# Tuning a minibinder against an SLT domain protein

The target was a transglycosylase SLT domain-containing protein from Acetobacteraceae, possibly just one domain of it, and the starting design was a 63-residue minibinder. Every structure and outcome here came from prediction, not measurement.

Target sequence: MSVCTGLDISQLKHEIIAPTLQAIALDGPAAVNLVTGIALAESRAAYLRQFNGPALGLWQMEPATHDDCWTNFLNSTAQSVLRGRIEGLLSPEPRLTQLVSNLRYACAMARVRLFRAPAPLPSATDAVALSAYHKQFYNSVLGAANAGANRVLFQAAIDAS

Starting binder: DEEEEEFKDQLAKLIYRFQLFKEDGKKEEDKKILIEFIKTLIKRFPKYQKNLKKLMKILEEVS

Structure prediction before any mutation:
């Protein structure tokens, strides 16, 4: 079954996601496949703004979540190395705007949100577990995420060579 | 080694969660979350279980 997406899945995965995660030292096949699958589940890798809400970028991060990641995680002294790596991805534009305009930054911030979750990442090749992880820790309780329906998207993320 | 790199990534998160637990007053519910995290890592990465079990013992002795 083919997956209909905006961006080519393999190009997004290998040109943006994997190199970004490596640049911030939060890489590995499970992280790459999870972040790829989340872009598919959240926006089909196709749109940069939520049509009727505040979420921004391919990973659909809300402004409040973005600001919380800075205030309550990245700005701490314990995260000074990671913070510096993420700052190295930024252009001069305001950070929040860059969730839309800067794919590397948006990818890194999605990964930061996942790093803050209280459970280890699932196996890199387990689409069911990756989909469930997205629903539990990235999507809101009230979100439209369906882990069963999204499994196909995470399988496509795993399979994109 | 791909397994070693995956383990290092998960260990970095465990270390962060442990530091947060200590800073937030060592709450019993957070301790339980950490123990489950460690148990999950032992199951997935049995090669590293010796060090993970040591960390779990340290955590259980925190009061």
């Amino acid at each position: 079954m083919s997956v209909c997406t905006g961006l080519d899945i393999s190009q997004l995965k290998h040109e943006i996601i994997a190199p970004t995660l490596q640049a911030i030292a939060l890489d590995g096949p499970a992280a790459v496949n999870l972040v790829t699958g989340i872009a598919l589940a959240e926006s089909r890798a196709a749109y940069l703004r939520q049509f009727n809400g505040p979420a921004l970028g391919l990973w659909q991060m809300e402004p409040a979540t973005h600001d919380d990641c800075w205030t309550n995680f990245l700005n701490s002294t314990a995260q000074s190395v990671l913070r510096g790596r993420i700052e190295g991805l930024l252009s001069p534009e305001p950070r929040l705007t860059q969730l839309v305009s800067n794919l590397r930054y948006a990818c890194a911030m999605a990964r930061v949100r996942l790093f803050r979750a209280p459970a280890p990442l699932p196996s890199a090749t387990d689409a069911v577990a990756l989909s469930a992880y997205h629903k539990q820790f990235y999507n809101s309780v009230l979100g439209a995420a369906n882990a069963g329906a999204n499994r196909v998207l995470f399988q496509a993320a795993i399979d994109a060579s | 080694d791909e397994e070693e790199e995956e383990f290092k990534d998960q260990l970095a998160k465990l270390i962060y969660r442990f530091q947060l637990f200590k800073e937030d007053g060592k709450k019993e519910e957070d301790k339980k979350i950490l123990i489950e995290f460690i148990k999950t890592l032992i199951k997935r990465f049995p090669k590293y279980q010796k060090n993970l079990k040591k960390l779990m013992k340290i955590l259980e002795e925190v009061s």

The binder laid two helices against the target's proline-rich loop, A117 to P122, and the helix just before it. On binder helix 1, Q10, K13 and R17 hydrogen bonded to the target's backbone, while Y16 rested against target F73 and F115. On binder helix 2, F37, T40 and L41 gathered around target P120, and R44 reached target L121 and P122. Each round made replacements in the working design, meaning the best one so far.

Round 1. With F37->I in binder helix 2, the modelled interaction got much weaker. The phenylalanine had covered target P118, A119 and P120, and the variant could not be placed with confidence. Aromatic rings stack well on prolines, which a short, branched isoleucine probably could not imitate.

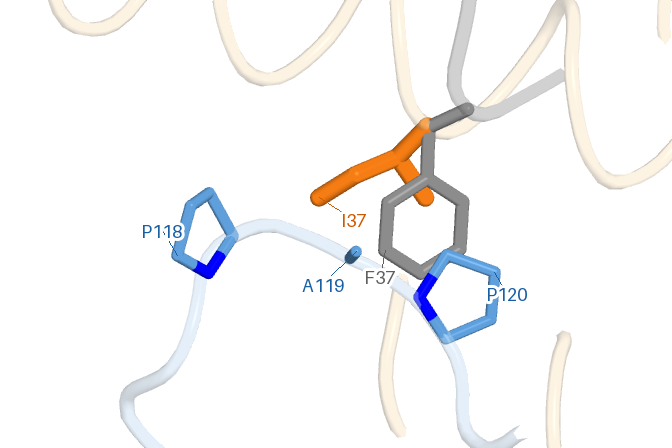
F37->I beside target P118, A119 and P120, with the old side chain in gray, the new one in orange and target residues in blue. Dashes in these pictures mark polar contacts in a single prediction; some don't hold up in repeat predictions, and the text doesn't count them.

Round 2. Q10->V/T40->Y changed both binder helices, and the modelled interface deteriorated sharply. Both original residues had touched target P120, and the glutamine had also hydrogen bonded to the backbone of target L121. Valine cannot make that bond and tyrosine may have crowded the loop, but no reliable pose emerged and neither replacement was tested alone.

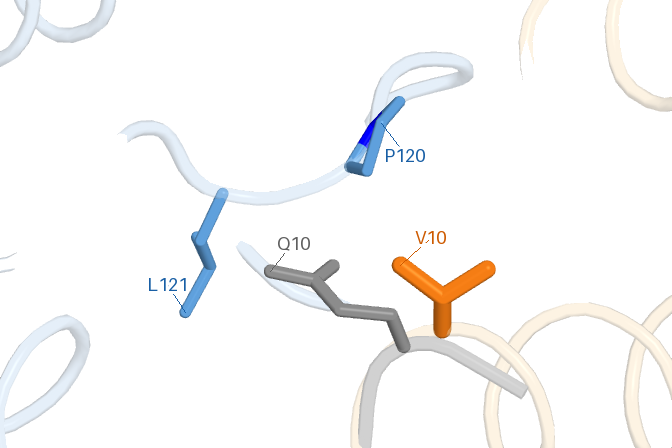
Q10->V beside target P120 and L121.

Round 3. A12->F/Y16->V, both in helix 1, made the modelled interaction far weaker. Binder A12 had only grazed target F115, whereas Y16 had leaned on it and on target F73. A new ring one turn away apparently could not make up for the lost tyrosine, or caused trouble of its own; the variant's placement was too uncertain to tell.

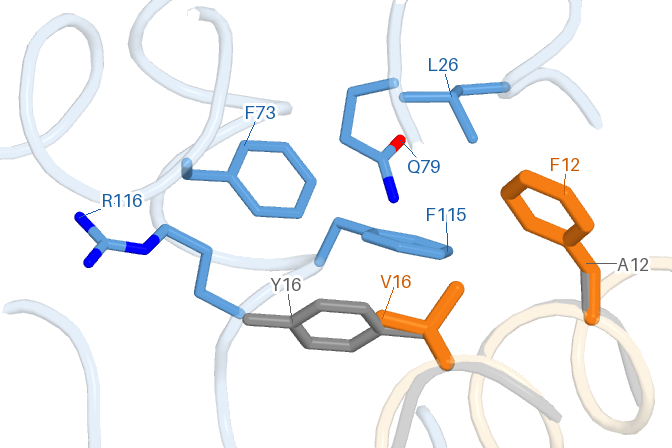
A12->F/Y16->V laid onto the earlier design's pose, near target F73, F115 and R116.

Round 4. The helix 1 pair D9->F/Y16->V also left the modelled interface much worse. Binder D9 had made only glancing contact with target D27, R111 and L121, and the variant had no dependable pose. Sharing Y16->V with the previous round made the missing tyrosine a suspect, without isolating it.

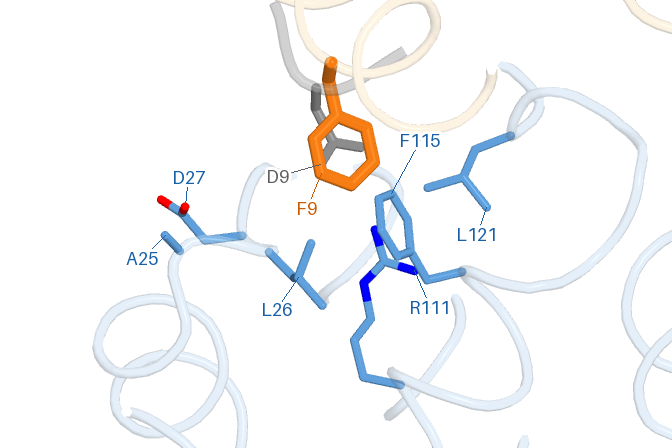
D9->F near target D27, R111, F115 and L121.

Round 5. After E6->R, a charge reversal early in helix 1, the modelled interaction got weaker. The glutamate had just brushed target P29 and A30, and the variant could not be positioned reliably. Such light contacts did not explain the loss, and the starting sequence remained the working design.

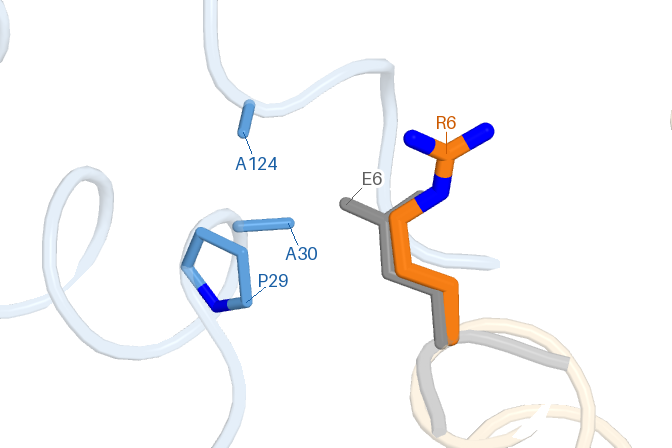
E6->R near target P29, A30 and A124.

Round 6. With A12->L/K13->Q in helix 1, the modelled interface improved. Leucine settled against target F115, which alanine had hardly reached. Glutamine kept the lysine's contact with that ring and its hydrogen bonds to the backbone of target A117 and A119, but gave up those to target L114 and Y133. Better hydrophobic cover may have helped, as may a neutral side chain that is cheaper to bury. Their shares could not be separated, and both entered the working design.

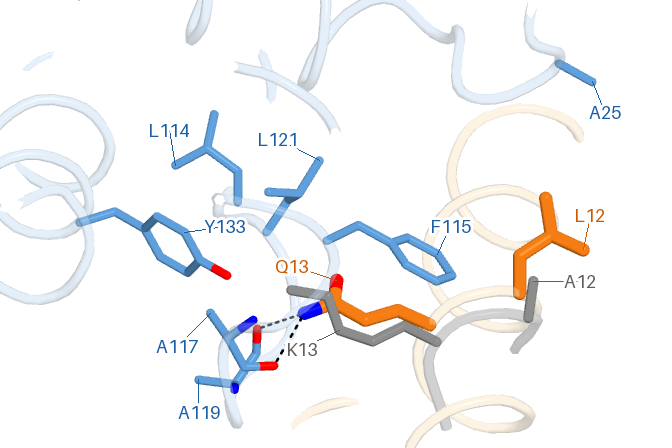
A12->L/K13->Q among target L114, F115, A117, A119 and Y133.

Round 7. Y16->M in helix 1 weakened the modelled interaction greatly. In the working design, the tyrosine lay against target F73, F115 and R116; with methionine, no convincing arrangement appeared. A flexible hydrophobic chain seemed a poor substitute for a flat ring among aromatic neighbours.

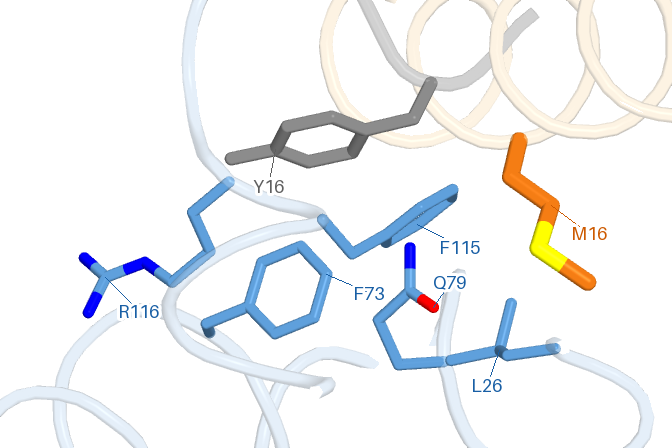
Y16->M beside target F73, F115 and R116.

Round 8. The helix 2 replacements I33->W/R44->I brought a steep deterioration in the modelled interface. Binder I33 had touched target P118, while R44 had lain against target P122 and hydrogen bonded to the backbone of L121. Tryptophan may have been too bulky, and an isoleucine side chain cannot donate a hydrogen bond. With no trustworthy pose, either explanation remained possible.

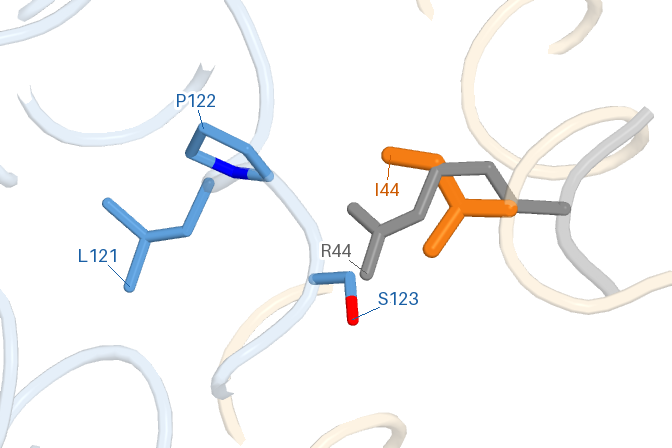
R44->I beside target L121, P122 and S123.

Round 9. F37->I was tried on the updated working design, and the modelled interaction again got weaker. Without the ring over target P118 to P120, the binder's position was once more uncertain. The replacements in helix 1 had evidently not made this part of helix 2 dispensable.

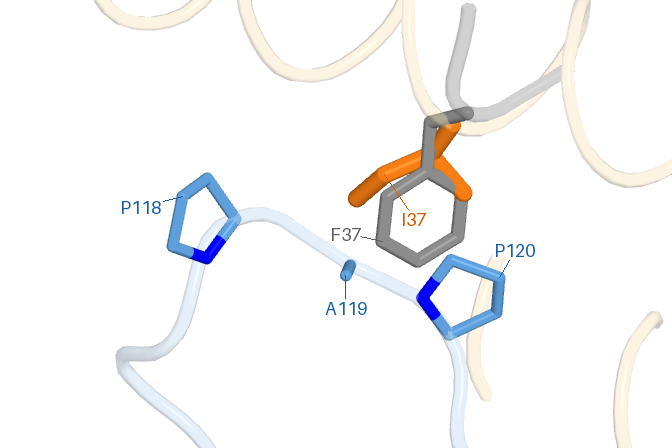
F37->I against target P118, A119 and P120.

Round 10. When Y16->W/L41->M altered both helices, the modelled interface deteriorated badly. Binder Y16 had met target F73, F115 and R116, and binder L41 had touched target P120; the new contacts could not be assigned confidently. Both replacements kept their chemical class, which suggested that exact shape mattered at one or both positions.

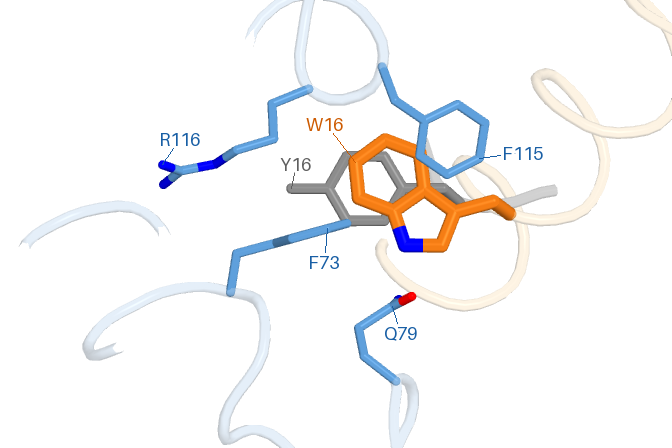
Y16->W near target F73, Q79, F115 and R116.

Round 11. F37->L in helix 2 gave a far weaker modelled interaction. Like isoleucine, leucine produced no credible pose where phenylalanine had spanned target P118, A119 and P120. Moving the branch point farther along the side chain was no remedy, so the loop probably favored a broad ring over mere hydrophobicity.

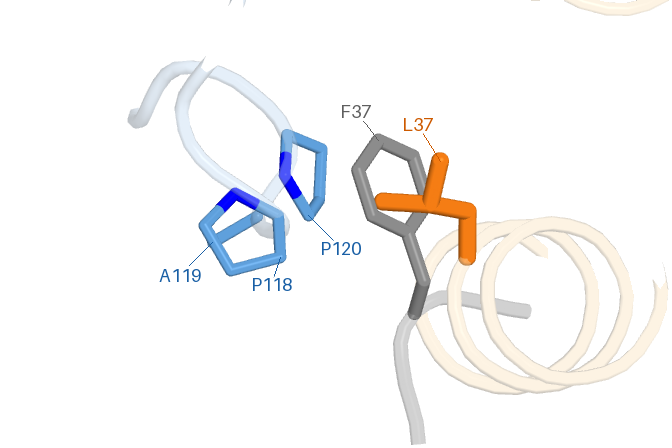
F37->L beside target P118, A119 and P120.

Round 12. With Y16->R in helix 1, the modelled interface deteriorated. The binder shifted, and arginine left the tyrosine's site at target F73, F115 and R116 to form a salt bridge with target D27 and hydrogen bonds to the backbone of A25 and D27. Binder E6 gained a bond to target S123 and binder D9 reached target P29 and A30, but binder Q10 lost its packing against target P120 and L121. The new polar contacts apparently did not repay the packing given up.

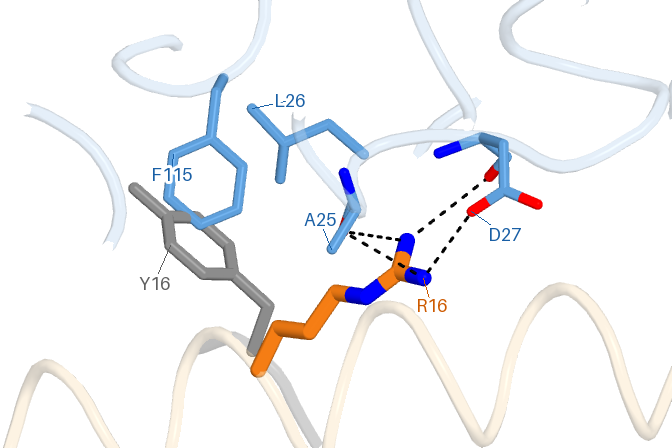
Y16->R near target A25, L26, D27 and F115, with the old binder laid onto the new pose.

Round 13. R17->I, also in helix 1, made the modelled interaction much weaker. Arginine had run alongside target P118 and hydrogen bonded to the backbone of target R116. The variant found no clear placement, plausibly because isoleucine has neither the reach nor the polar tip to do both jobs.

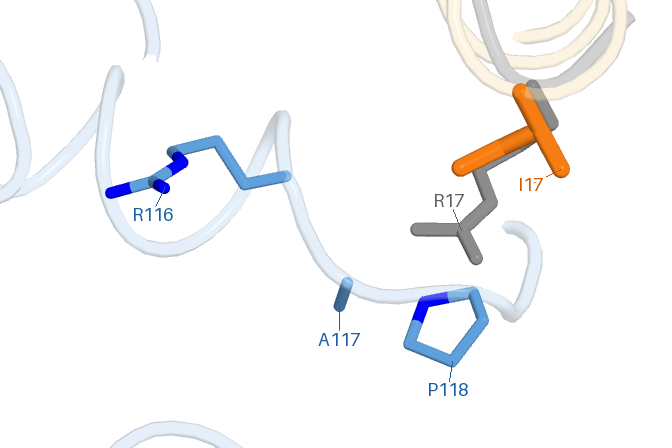
R17->I beside target R116, A117 and P118.

Round 14. Q10->N shortened a helix 1 side chain by one carbon, and the modelled interaction got much stronger. Asparagine kept the contact with target P120 and the hydrogen bond to the backbone of L121, though it no longer packed against that leucine. Elsewhere, binder E2 met target P29, binder E6 bonded to the backbone of target A124, and binder D9 settled against target L26 while escaping the like charge of D27. The shorter amide may have let the start of the helix seat better. It joined the working design.

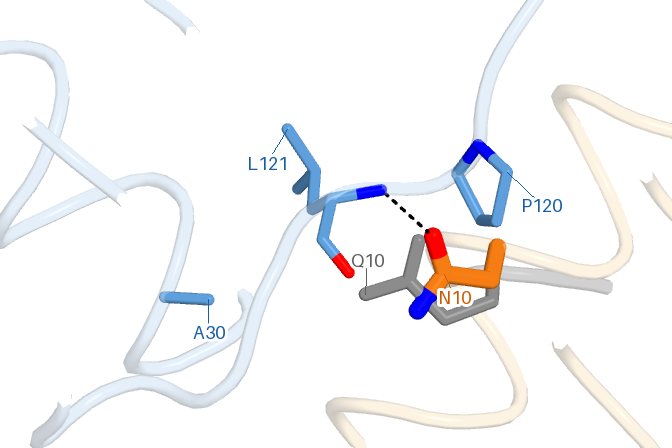
Q10->N near target A30, P120 and L121.

Round 15. Following Y16->I in helix 1, the modelled interface deteriorated severely. The tyrosine's fit against target F73, F115 and R116 gave way to an unresolved pose. As with methionine, a hydrophobic side chain without the ring seemed insufficient.

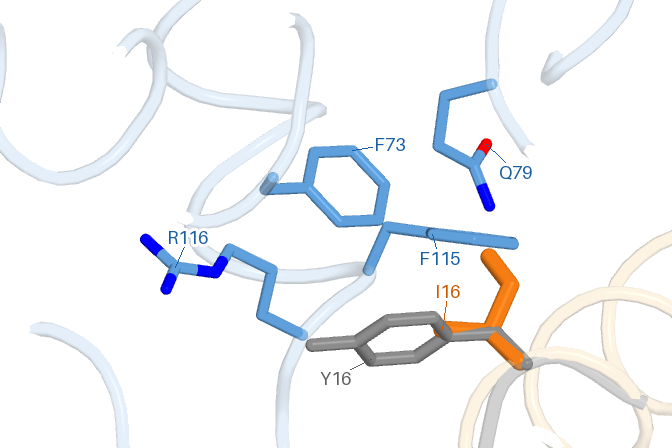
Y16->I laid onto the earlier design's pose, beside target F73, Q79, F115 and R116.

Round 16. E6->D shortened an acidic side chain in helix 1, and the modelled interface improved. Glutamate had touched target P29 and bonded to the backbone of target A124; aspartate nestled against target P29 and A30 and bonded to the backbone of A30 instead. Those residues begin a target helix, where free backbone NH groups often suit a short carboxylate, a likely reason for the gain. Binder D9 also gained a bond to the backbone of target D27, despite coming near its negative charge again. The replacement was kept.

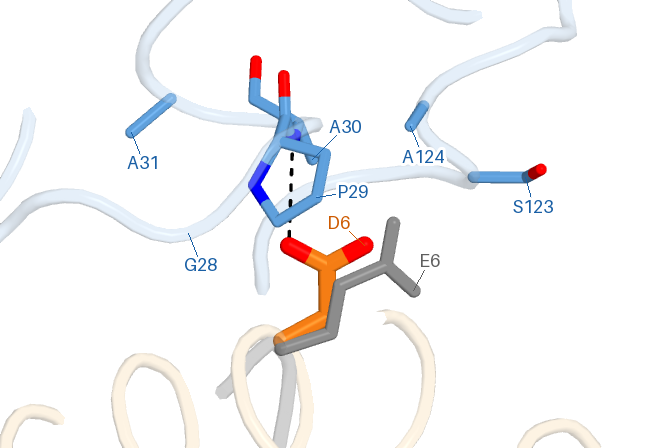
E6->D among target G28, P29, A30, A31, S123 and A124.

The best design overall carried E6->D/Q10->N/A12->L/K13->Q. Its modelled interaction was far stronger than that of the start, and its interface was predicted with confidence.

Final binder: DEEEEDFKDNLLQLIYRFQLFKEDGKKEEDKKILIEFIKTLIKRFPKYQKNLKKLMKILEEVS

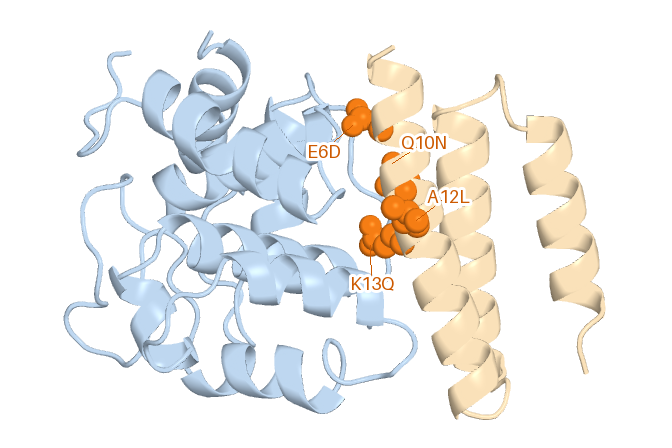
The whole final complex, with the target in pale blue, the binder in pale orange and the side chains that differ from the start as orange spheres.

For this target, the predictions favor two aromatic anchors on the binder: Y16 against target F73, F115 and R116, and F37 across target P118 to P120. Around them, binder L12 adds cover on target F115, binder I33 meets target P118, and binder T40 and L41 flank target P120.

They also favor polar side chains of a suitable length to reach the target's backbone. Short ones suit binder positions 6 and 10, with aspartate bonding to target A30 and asparagine to target L121. Binder Q13, tested only together with L12, bonds to target A117 and A119, while the long binder R17 and R44 reach target R116 and L121. Binder D9 adds bonds to target D27 and G28 and a salt bridge with target R111.

The predictions argue against aliphatic substitutes for either ring, arginine at binder position 6 or 16, and isoleucine at 17. Larger residues at binder positions 33 and 40 and the loss of R44 also deserve caution, though each was tried only as part of a pair.